The target was septation protein SpoVG from an unclassified Candidatus Omnitrophota bacterium.

Target sequence: MLNFTVKRLYRFDGEGSLKAIADVAIGEEFLVKGFRVVEGKKGIFVSGPQQAGNDGKWYPTAYPLNDEIKKELEKVVMEAFGNGE

Starting antibody Fv, numbered sequentially along each chain: VH: QVQLVQSGGEVKKPGASVKVSCKASGYDDDYYAISWVRQAPGQGLEWMGWIRNGDEGAKYAQKVQGRVSMTIDTHTSTANMELRSLRSDDTAVYYCAKYSEITDETGNTISKFVWGQGTTVTVSS VL: DVVMTQSPLSLPVTLGQPASISCRSSQSLLSNDGVHYLSWFQQRPGQSPRRLIYKVSNRDSGVPDRFSGSGSGTDFTLKISRVEAEDVGVYYCMQNLDFPWTFGGGTKVEIK

Computed backbone of the complex, before any changes:
């Protein structure tokens, strides 16, 4: 199982769907920046980092390849978001 | 350590535009928001809007919606606010403020709210 | 818009005595995350504002512990346990829960 650690979490106060951005270390050896904590219609979820293309559209740059890793990543990021003390 | 340095004061006529710049120094955050707040002479603080580096772009207060544009240039660490179609009641000191709140891996949270020195904009006929 | 009402508007205080400033919001400032989004700012004469307190009761870095915040729902208080000469200025509460962010009208603290 891949190990995920949130190294920094940038919080945004107030109204808006984007609640936080998290930088996540994989296996304590590789850092992926820009995971997003987003409030959607069905609750808060984690979205992967994105980069703007030359056409003005946003493209994902890193994402989990299976549901088990996706749920583990989301759990780790959501725990860091909830433990902001 | 982080300082926000704003452009100099300006005198404008009604109907003109003004652009106020806000440059960060000592800056090391990847994600943050810049708010613009103004203060008319002898009056309180009025939030005008904010812009986020990283997502969602800018949001503007209804009172200035349609007349204001806010941008961030990350290469120069400079935020800009442009207010168009100026009126005499736009006379105020305009502040930029940088907001960030960062939680580290041990769960410690540091919140920062830093203000620029203010830019006086005078709109007179 | 969320209306923020401060009282008193003017607060003359004797040096070394406590001061208390009230802020009331037109709606609850409690977010779904269980946090109230209420901040206090100080503006000394001729200076830019400076944040003192965020999320009701958290002191900003470098803010003396004589400043404390409390409250919940719609009612919030900033207290200065012993007023010093450097505390002269205007104090503003602000909500940052709902767009647009709004400030209270300010409370001017003066030394008698």
């Amino acid at each position: 199982m891949l190990n995920f650690t949130v190294k920094r979490l940038y919080r945004f106060d107030g109204e808006g769907s984007l609640k936080a951005i998290a930088d996540v270390a994989i296996g304590e050896e590789f850092l992926v920046k820009g995971f997003r904590v987003v409030e959607g219609k069905k609750g808060i979820f984690v979205s992967g980092p994105q980069q703007a293309g030359n056409d003005g559209k946003w493209y994902p740059t890193a994402y989990p390849l299976n549901d088990e890793i996706k749920k583990e990543l989301e759990k780790v990021v959501m725990e860091a978001f909830g433990n902001g003390e | 350590q982080v300082q926000l340095v704003q452009s100099g004061g300006e005198v404008k006529k009604p109907g003109a535009s003004v652009k106020v710049s806000c440059k960060a120094s000592g800056y090391d955050d990847d994600y943050y928001a810049i708010s613009w707040v103004r203060q008319a002479p002898g009056q309180g603080l009025e939030w005008m809007g904010w812009i986020r580096n990283g997502d969602e772009g800018a949001k503007y207060a209804q009172k200035v919606q349609g007349r204001v544009s806010m941008t961030i240039d990350t290469h120069t660490s400079t935020a800009n606010m442009e207010l168009r179609s100026l009126r005499s009641d736009d006379t105020a000191v305009y502040y930029c403020a940088k907001y960030s709140e960062i939680t580290d891996e041990t769960g410690n949270t540091i919140s920062k709210f830093v203000w620029g020195q203010g830019t006086t904009v005078t709109v007179s006929s | 818009d969320v209306v923020m009402t401060q009282s008193p508007l003017s607060l003359p205080v004797t040096l070394g005595q406590p001061a208390s400033i009230s802020c009331r919001s037109s709606q609850s400032l409690l977010s779904n995350d269980g946090v109230h989004y209420l901040s206090w700012f100080q503006q000394r004469p001729g200076q830019s504002p400076r944040r003192l307190i965020y999320k009701v009761s958290n002191r900003d870095s470098g803010v003396p512990d004589r400043f404390s915040g409390s409250g919940s729902g719609t009612d919030f208080t900033l207290k200065i346990s012993r007023v010093e000469a450097e505390d002269v200025g205007v104090y503003y509460c602000m909500q940052n829960l709902d767009f647009p962010w709004t400030f209270g009208g300010g409370t001017k603290v003066e030394i008698k």

All structures and binding outcomes described here were computed, and none was measured.

## Step 1: VH D30G/T109S

VH D30 formed a salt bridge with target K33, close to the like-charged D23, while VH T109 hydrogen-bonded to the backbone of target G84. Predicted affinity held level, and the starting design remained the reference. VH S109 kept the hydrogen bond, whereas G30 only grazed target Y10. Losing an attraction and a repulsion together may have cost little.

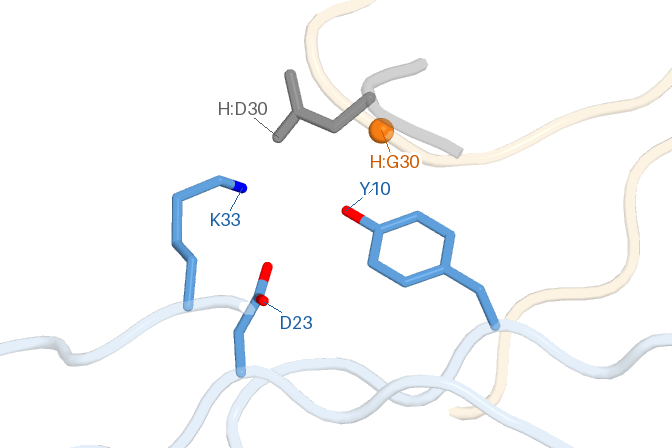
VH D30G with target Y10, D23 and K33, showing the old side chain in gray, the new in orange and the target in blue. Throughout, dashed lines are the polar contacts of just the one model drawn; the text goes by what most predictions agree on, which may be fewer bonds.

## Step 2: VH D28T/E101I

VH D28 had no steady contact. VH E101, in CDR-H3, packed against target R11 and shared a backbone hydrogen bond with it, but lay near the acidic D13. The calculation strongly disfavored the pair, which was dropped. No reliable pose emerged, so the cause could not be traced.

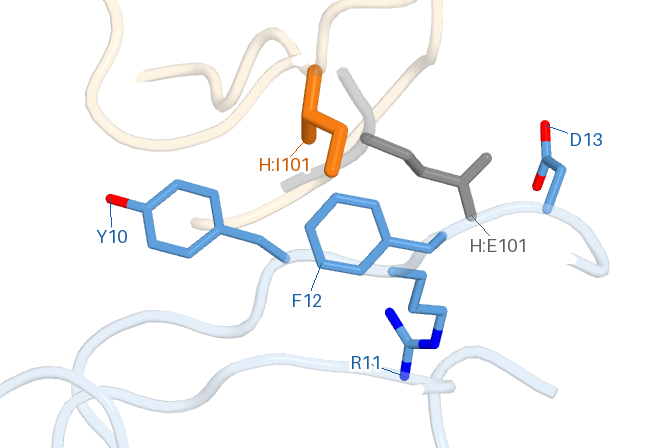
VH E101I with target Y10, R11, F12 and D13.

## Step 3: VH G57I/E101I

The same change beside target R11 and D13 was paired with one at VH G57, a CDR-H2 residue without steady contact. Predicted affinity rose, and this design became the reference. VH I101 kept the backbone bond and packed on both target residues, while I57 brushed target E15 and G16. VH Y31 also gained packing on target F12. Relief of the repulsion with D13 was a plausible cause, although step 2 showed that the isoleucine did not guarantee a gain.

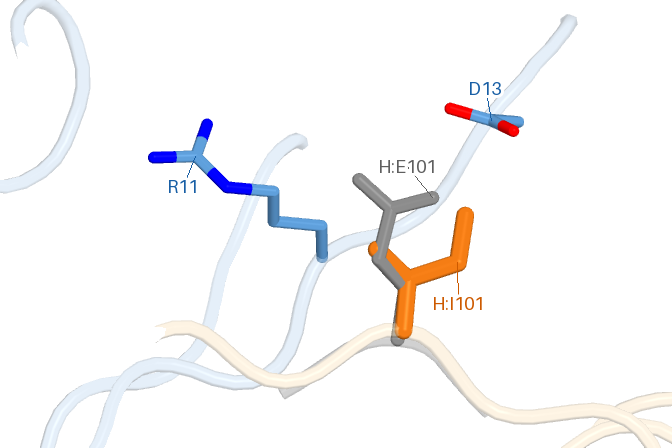
VH E101I with target R11 and D13.

## Step 4: VH Y31L/T103N

VH Y31, in CDR-H1, packed on target Y10, F12 and I21. VH T103 hydrogen-bonded to target R11 and, backbone to backbone, to L9. The result was a large predicted loss, leaving the reference in place. The complex could not be modelled confidently; leucine may have covered the hydrophobic patch less well than a flat ring.

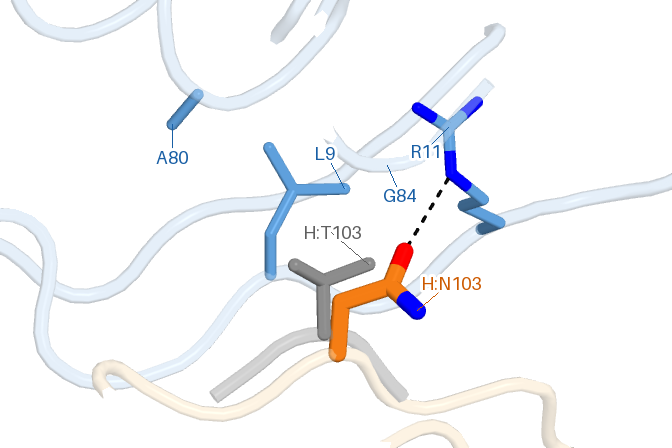
VH T103N with target L9, R11, A80 and G84.

## Step 5: VH Y31S, VL Y37R

VH Y31 was again taken off its hydrophobic patch, along with VL Y37, which lightly touched target D13. Predicted affinity fell steeply, and neither change was kept. With no dependable pose to inspect, one could only infer that serine was too small and polar to replace the ring.

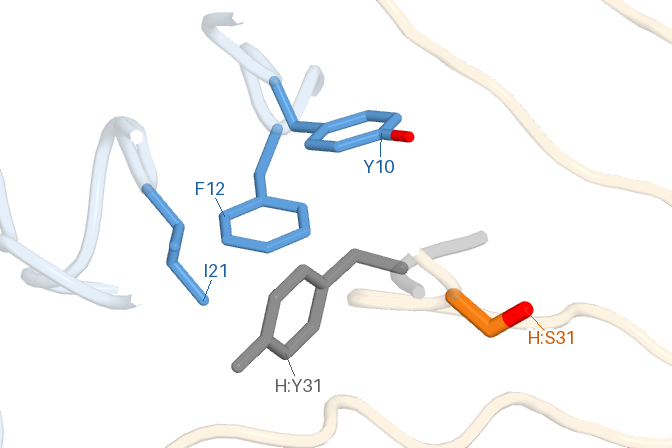
VH Y31S with target Y10, F12 and I21.

## Step 6: VH Y31R/T103N

These changes returned to the ring on target Y10, F12 and I21 and the threonine bonded to target L9 and R11. The modelled interaction became much weaker, so the reference stood. VH N103 preserved the threonine's bonds and added one to the backbone of target G84, but VH R31 lost F12. A charged group on that hydrophobic surface was the likelier culprit, though it was not tested alone.

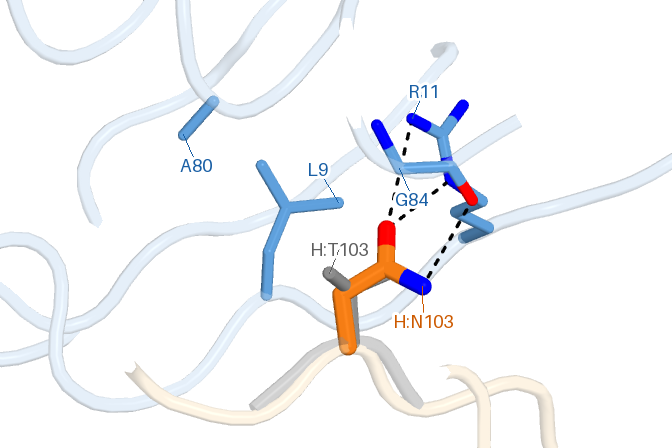
VH T103N beside target L9, R11, A80 and G84.

## Step 7: VH N53V/I101T

VH N53 grazed target F12, and VH I101 packed on target R11 and D13. The calculation showed no clear preference, and the reference was retained. VH V53 remained marginal, while T101 kept its backbone bond and packing with R11 but not its contact with D13. That contact therefore seemed dispensable.

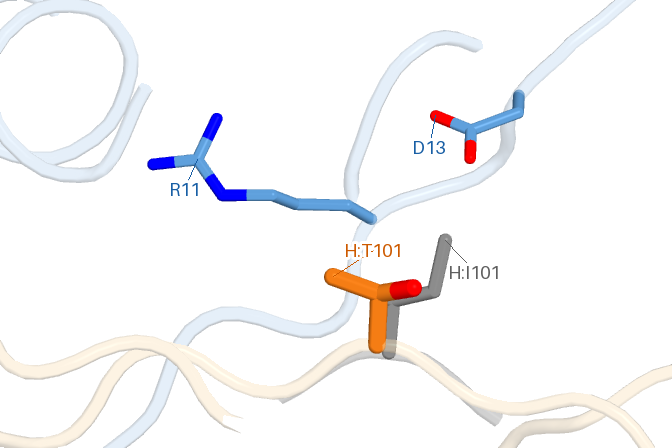
VH I101T with target R11 and D13.

## Step 8: VH D29A/T103P

VH D29 made a salt bridge with target R8 and packed on Y10; VH T103 bonded to target L9 and R11. A large predicted loss ruled the pair out, and no trustworthy pose was found. Proline lacks both a backbone NH and a hydroxyl, so it may have disrupted the pairing with the target strand, while alanine could not form the salt bridge.

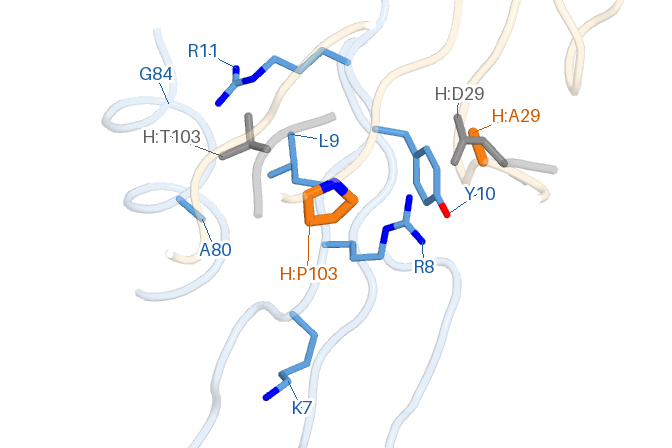
VH T103P and D29A, laid onto the earlier design's pose, with target K7, R8, L9, Y10, R11, A80 and G84.

## Step 9: VH I101V/T109S

VH I101, against target R11 and D13, and VH T109, bonded to target G84, were each shortened by a carbon. Predicted affinity fell sharply, and the variant was discarded. Both residues kept their hydrogen bonds, but VH V101 no longer packed on D13 and VH R52 lost its bond to that residue's backbone. These small differences did not explain so large a loss, since steps 1 and 7 had tolerated similar changes.

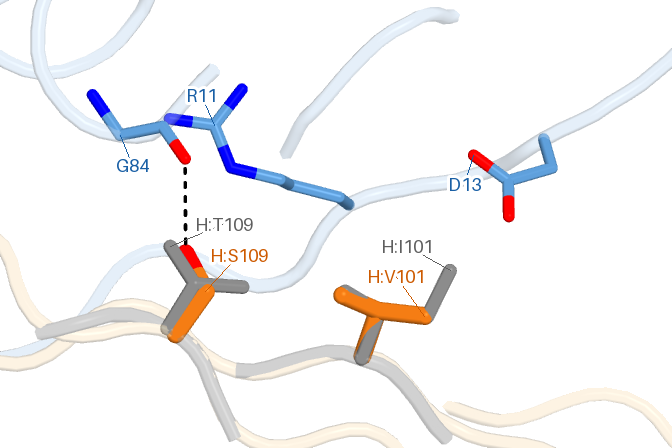
VH I101V and T109S with target R11, D13 and G84.

## Step 10: VH Y31H, VL Y37F

Other rings replaced VH Y31, on target Y10, F12 and I21, and VL Y37, at the edge of target D13. The pair was strongly disfavored by the calculation and set aside. VH H31 reached the same patch and VL F37 packed on D13, though VH R52 lost its bond to the D13 backbone. Histidine, smaller and more polar than tyrosine, perhaps made poorer use of the same surface.

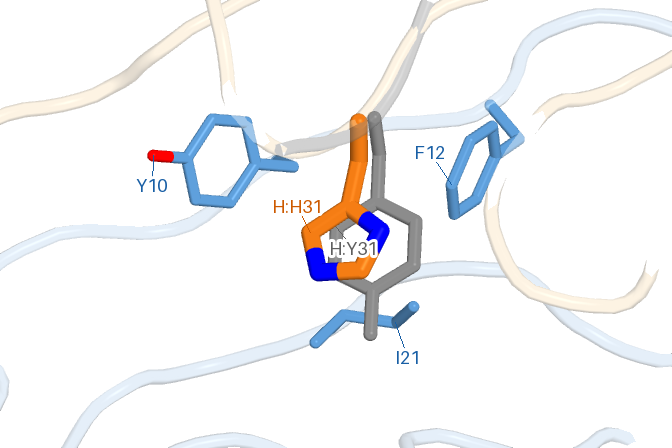
VH Y31H with target Y10, F12 and I21.

## Step 11: VH I101F/K112W

Bulky aromatics replaced VH I101, on target R11 and D13, and VH K112, near the like-charged target R8. The modelled interaction weakened greatly, and the reference was unchanged. The binder could not be placed with confidence. Crowding of CDR-H3 may have outweighed any relief of charge repulsion.

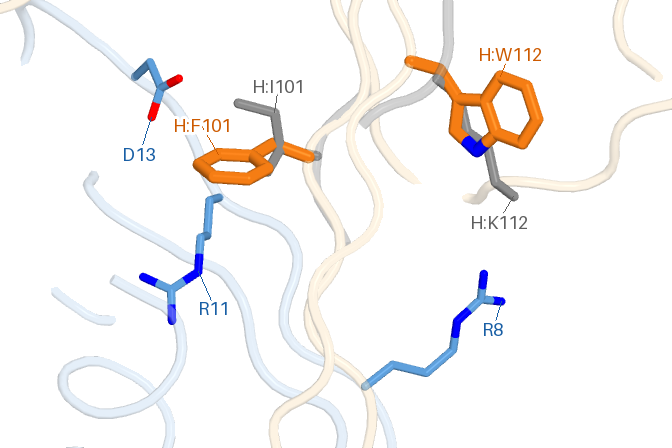
VH I101F and K112W with target R8, R11 and D13.

## Step 12: VH D29E/I102L

Both VH D29 and VH I102 packed on target Y10, the former also making a salt bridge with R8 and the latter packing on it. Predicted affinity stayed about the same, and the changes were not adopted. VH L102 reproduced the isoleucine's packing, while E29 kept Y10 but lost the salt bridge, which thus appeared inessential.

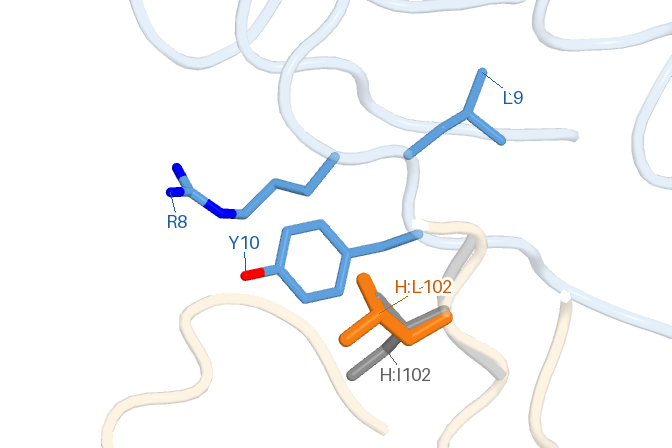
VH I102L with target R8, L9 and Y10.

## Step 13: VH D30E/R52K

VH D30 packed on target Y10 and paired with K33. VH R52, in CDR-H2, packed on target F12 and hydrogen-bonded to the backbones of D13 and E15. Although both charges were preserved, the predicted loss was large, and the reference stayed. VH E30 kept the salt bridge but left Y10, and K52 exchanged D13 for target L18. Arginine's broad guanidinium group may have suited this loop better than lysine's single amine.

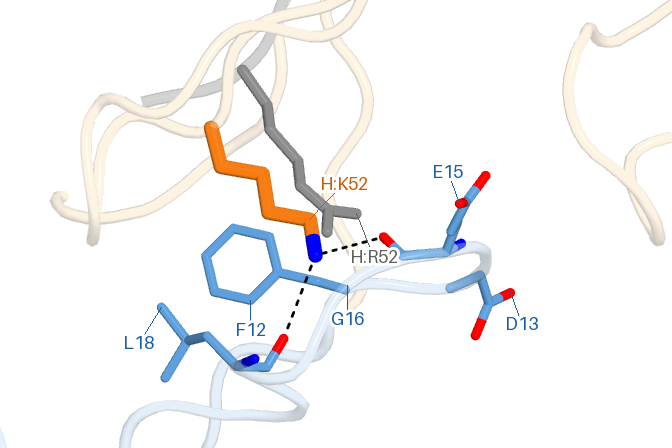
VH R52K with target F12, D13, E15, G16 and L18.

## Step 14: VH N53G/I101P

VH N53 lay at the fringe of target F12, and VH I101 against target R11 and D13. The calculation disfavored this variant, which went no further. VH P101 still bonded to and packed on R11, but G53 made no steady contact. VH Y31 lost F12 and VH R52 lost D13, suggesting that altered backbone flexibility had shifted the loops.

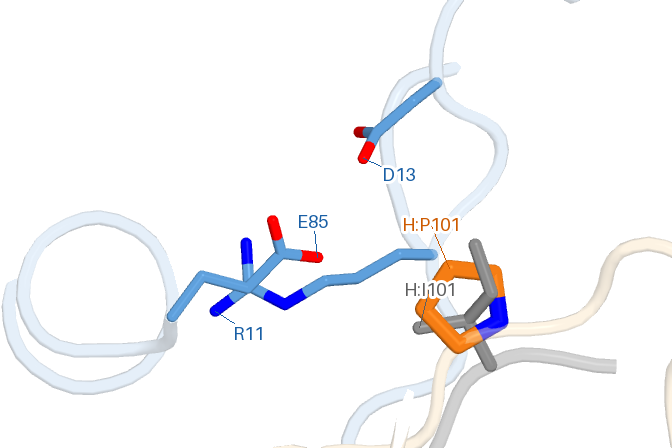
VH I101P with target R11, D13 and E85.

## Step 15: VH E56G/N108R

Neither VH E56, in CDR-H2, nor VH N108, in CDR-H3, touched the target steadily in the reference. The modelled interaction grew stronger, and both changes were carried forward. The new residues made no steady contact either, so any effect was presumably indirect, through loop shape or a more positive charge.

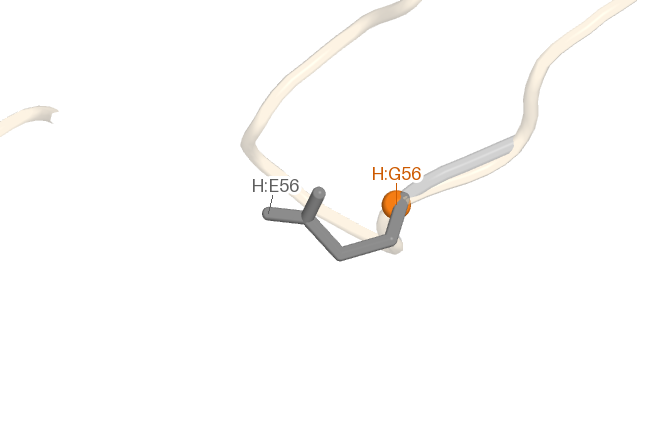
VH E56G, with no target residue close enough to be drawn.

## Step 16: VH F113M, VL D33K

VH F113, in CDR-H3, and VL D33, in CDR-L1, also lacked steady contacts. A predicted gain made this variant the reference. VH M113 stayed clear of the target, while VL K33 just reached target E85. Reversing the charge near that acidic terminus may have helped, but the contact was slight and the changes were not separated.

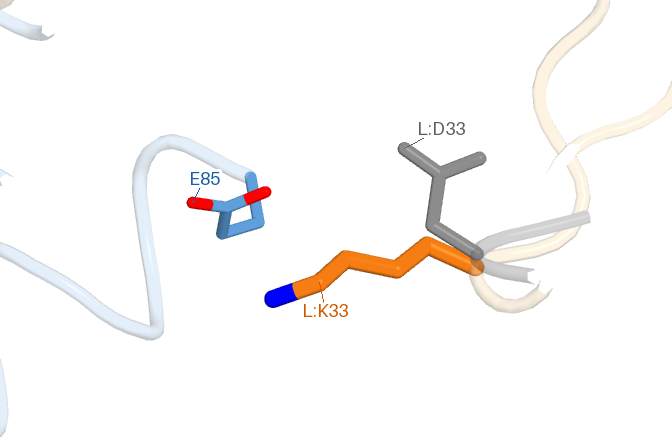
VL D33K with target E85.

## Step 17: VH D29L/A33S

By this point VH D29 only packed on target Y10, and VH A33 had no steady contact. Predicted affinity fell, and the pair was rejected. VH L29 scarcely reached Y10, and VH S33 made no steady contact. The branched leucine may have fitted beside the ring less well than aspartate or glutamate.

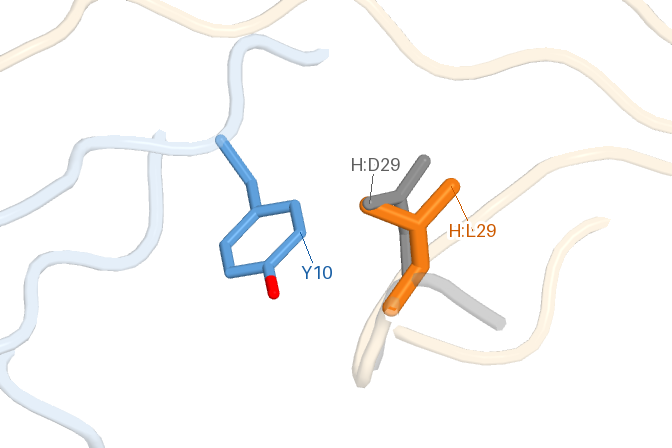
VH D29L with target Y10.

## The final design and the target's preferences

The best design came from step 16 and carried VH E56G/G57I/E101I/N108R/F113M and VL D33K. Its interface was modelled confidently, and its predicted affinity was far above that of the starting design.

Final sequences: VH: QVQLVQSGGEVKKPGASVKVSCKASGYDDDYYAISWVRQAPGQGLEWMGWIRNGDGIAKYAQKVQGRVSMTIDTHTSTANMELRSLRSDDTAVYYCAKYSIITDETGRTISKMVWGQGTTVTVSS VL: DVVMTQSPLSLPVTLGQPASISCRSSQSLLSNKGVHYLSWFQQRPGQSPRRLIYKVSNRDSGVPDRFSGSGSGTDFTLKISRVEAEDVGVYYCMQNLDFPWTFGGGTKVEIK

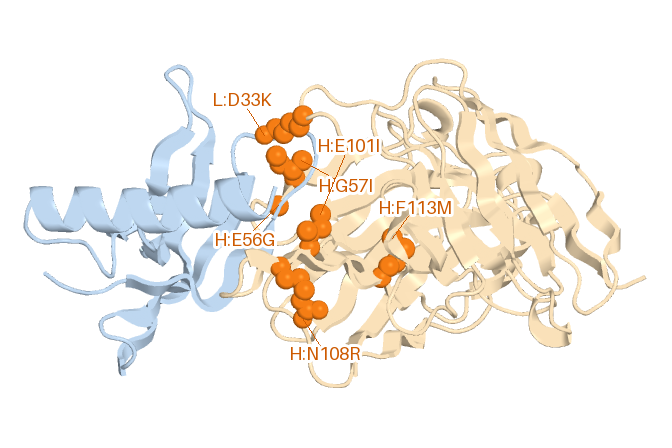
The final complex, with the target in pale blue, the binder in pale orange and side chains that differ from the start as orange spheres.

The predictions favored a CDR-H3 running along the target strand, with VH E105, T103 and I101 making backbone hydrogen bonds to target K7, L9 and R11. Glutamate at VH 105 added a salt bridge to K7, and threonine at 103 a bond to R11. An uncharged residue of moderate size suited VH 101, though its effect depended on the accompanying change. Isoleucine or leucine at VH 102 covered target Y10, and a small hydroxyl residue at 109 reached G84.

Beside this strand, the calculations preferred tyrosine at VH 31 on target Y10, F12 and I21; every variant replacing it suffered a large predicted loss, though always alongside a second change. They also favored retaining arginine at VH 52 against the F12–E15 loop. Salt bridges from VH D30 to target K33 and from VH K59 to target E15 completed the interface, and removing acidic residues at VH 56, VH 101 and VL 33 accompanied the predicted gains. The changes to avoid, on this paired evidence, were replacement of VH Y31 or R52, proline at VH 101 or 103, and bulky aromatics at VH 101 and 112.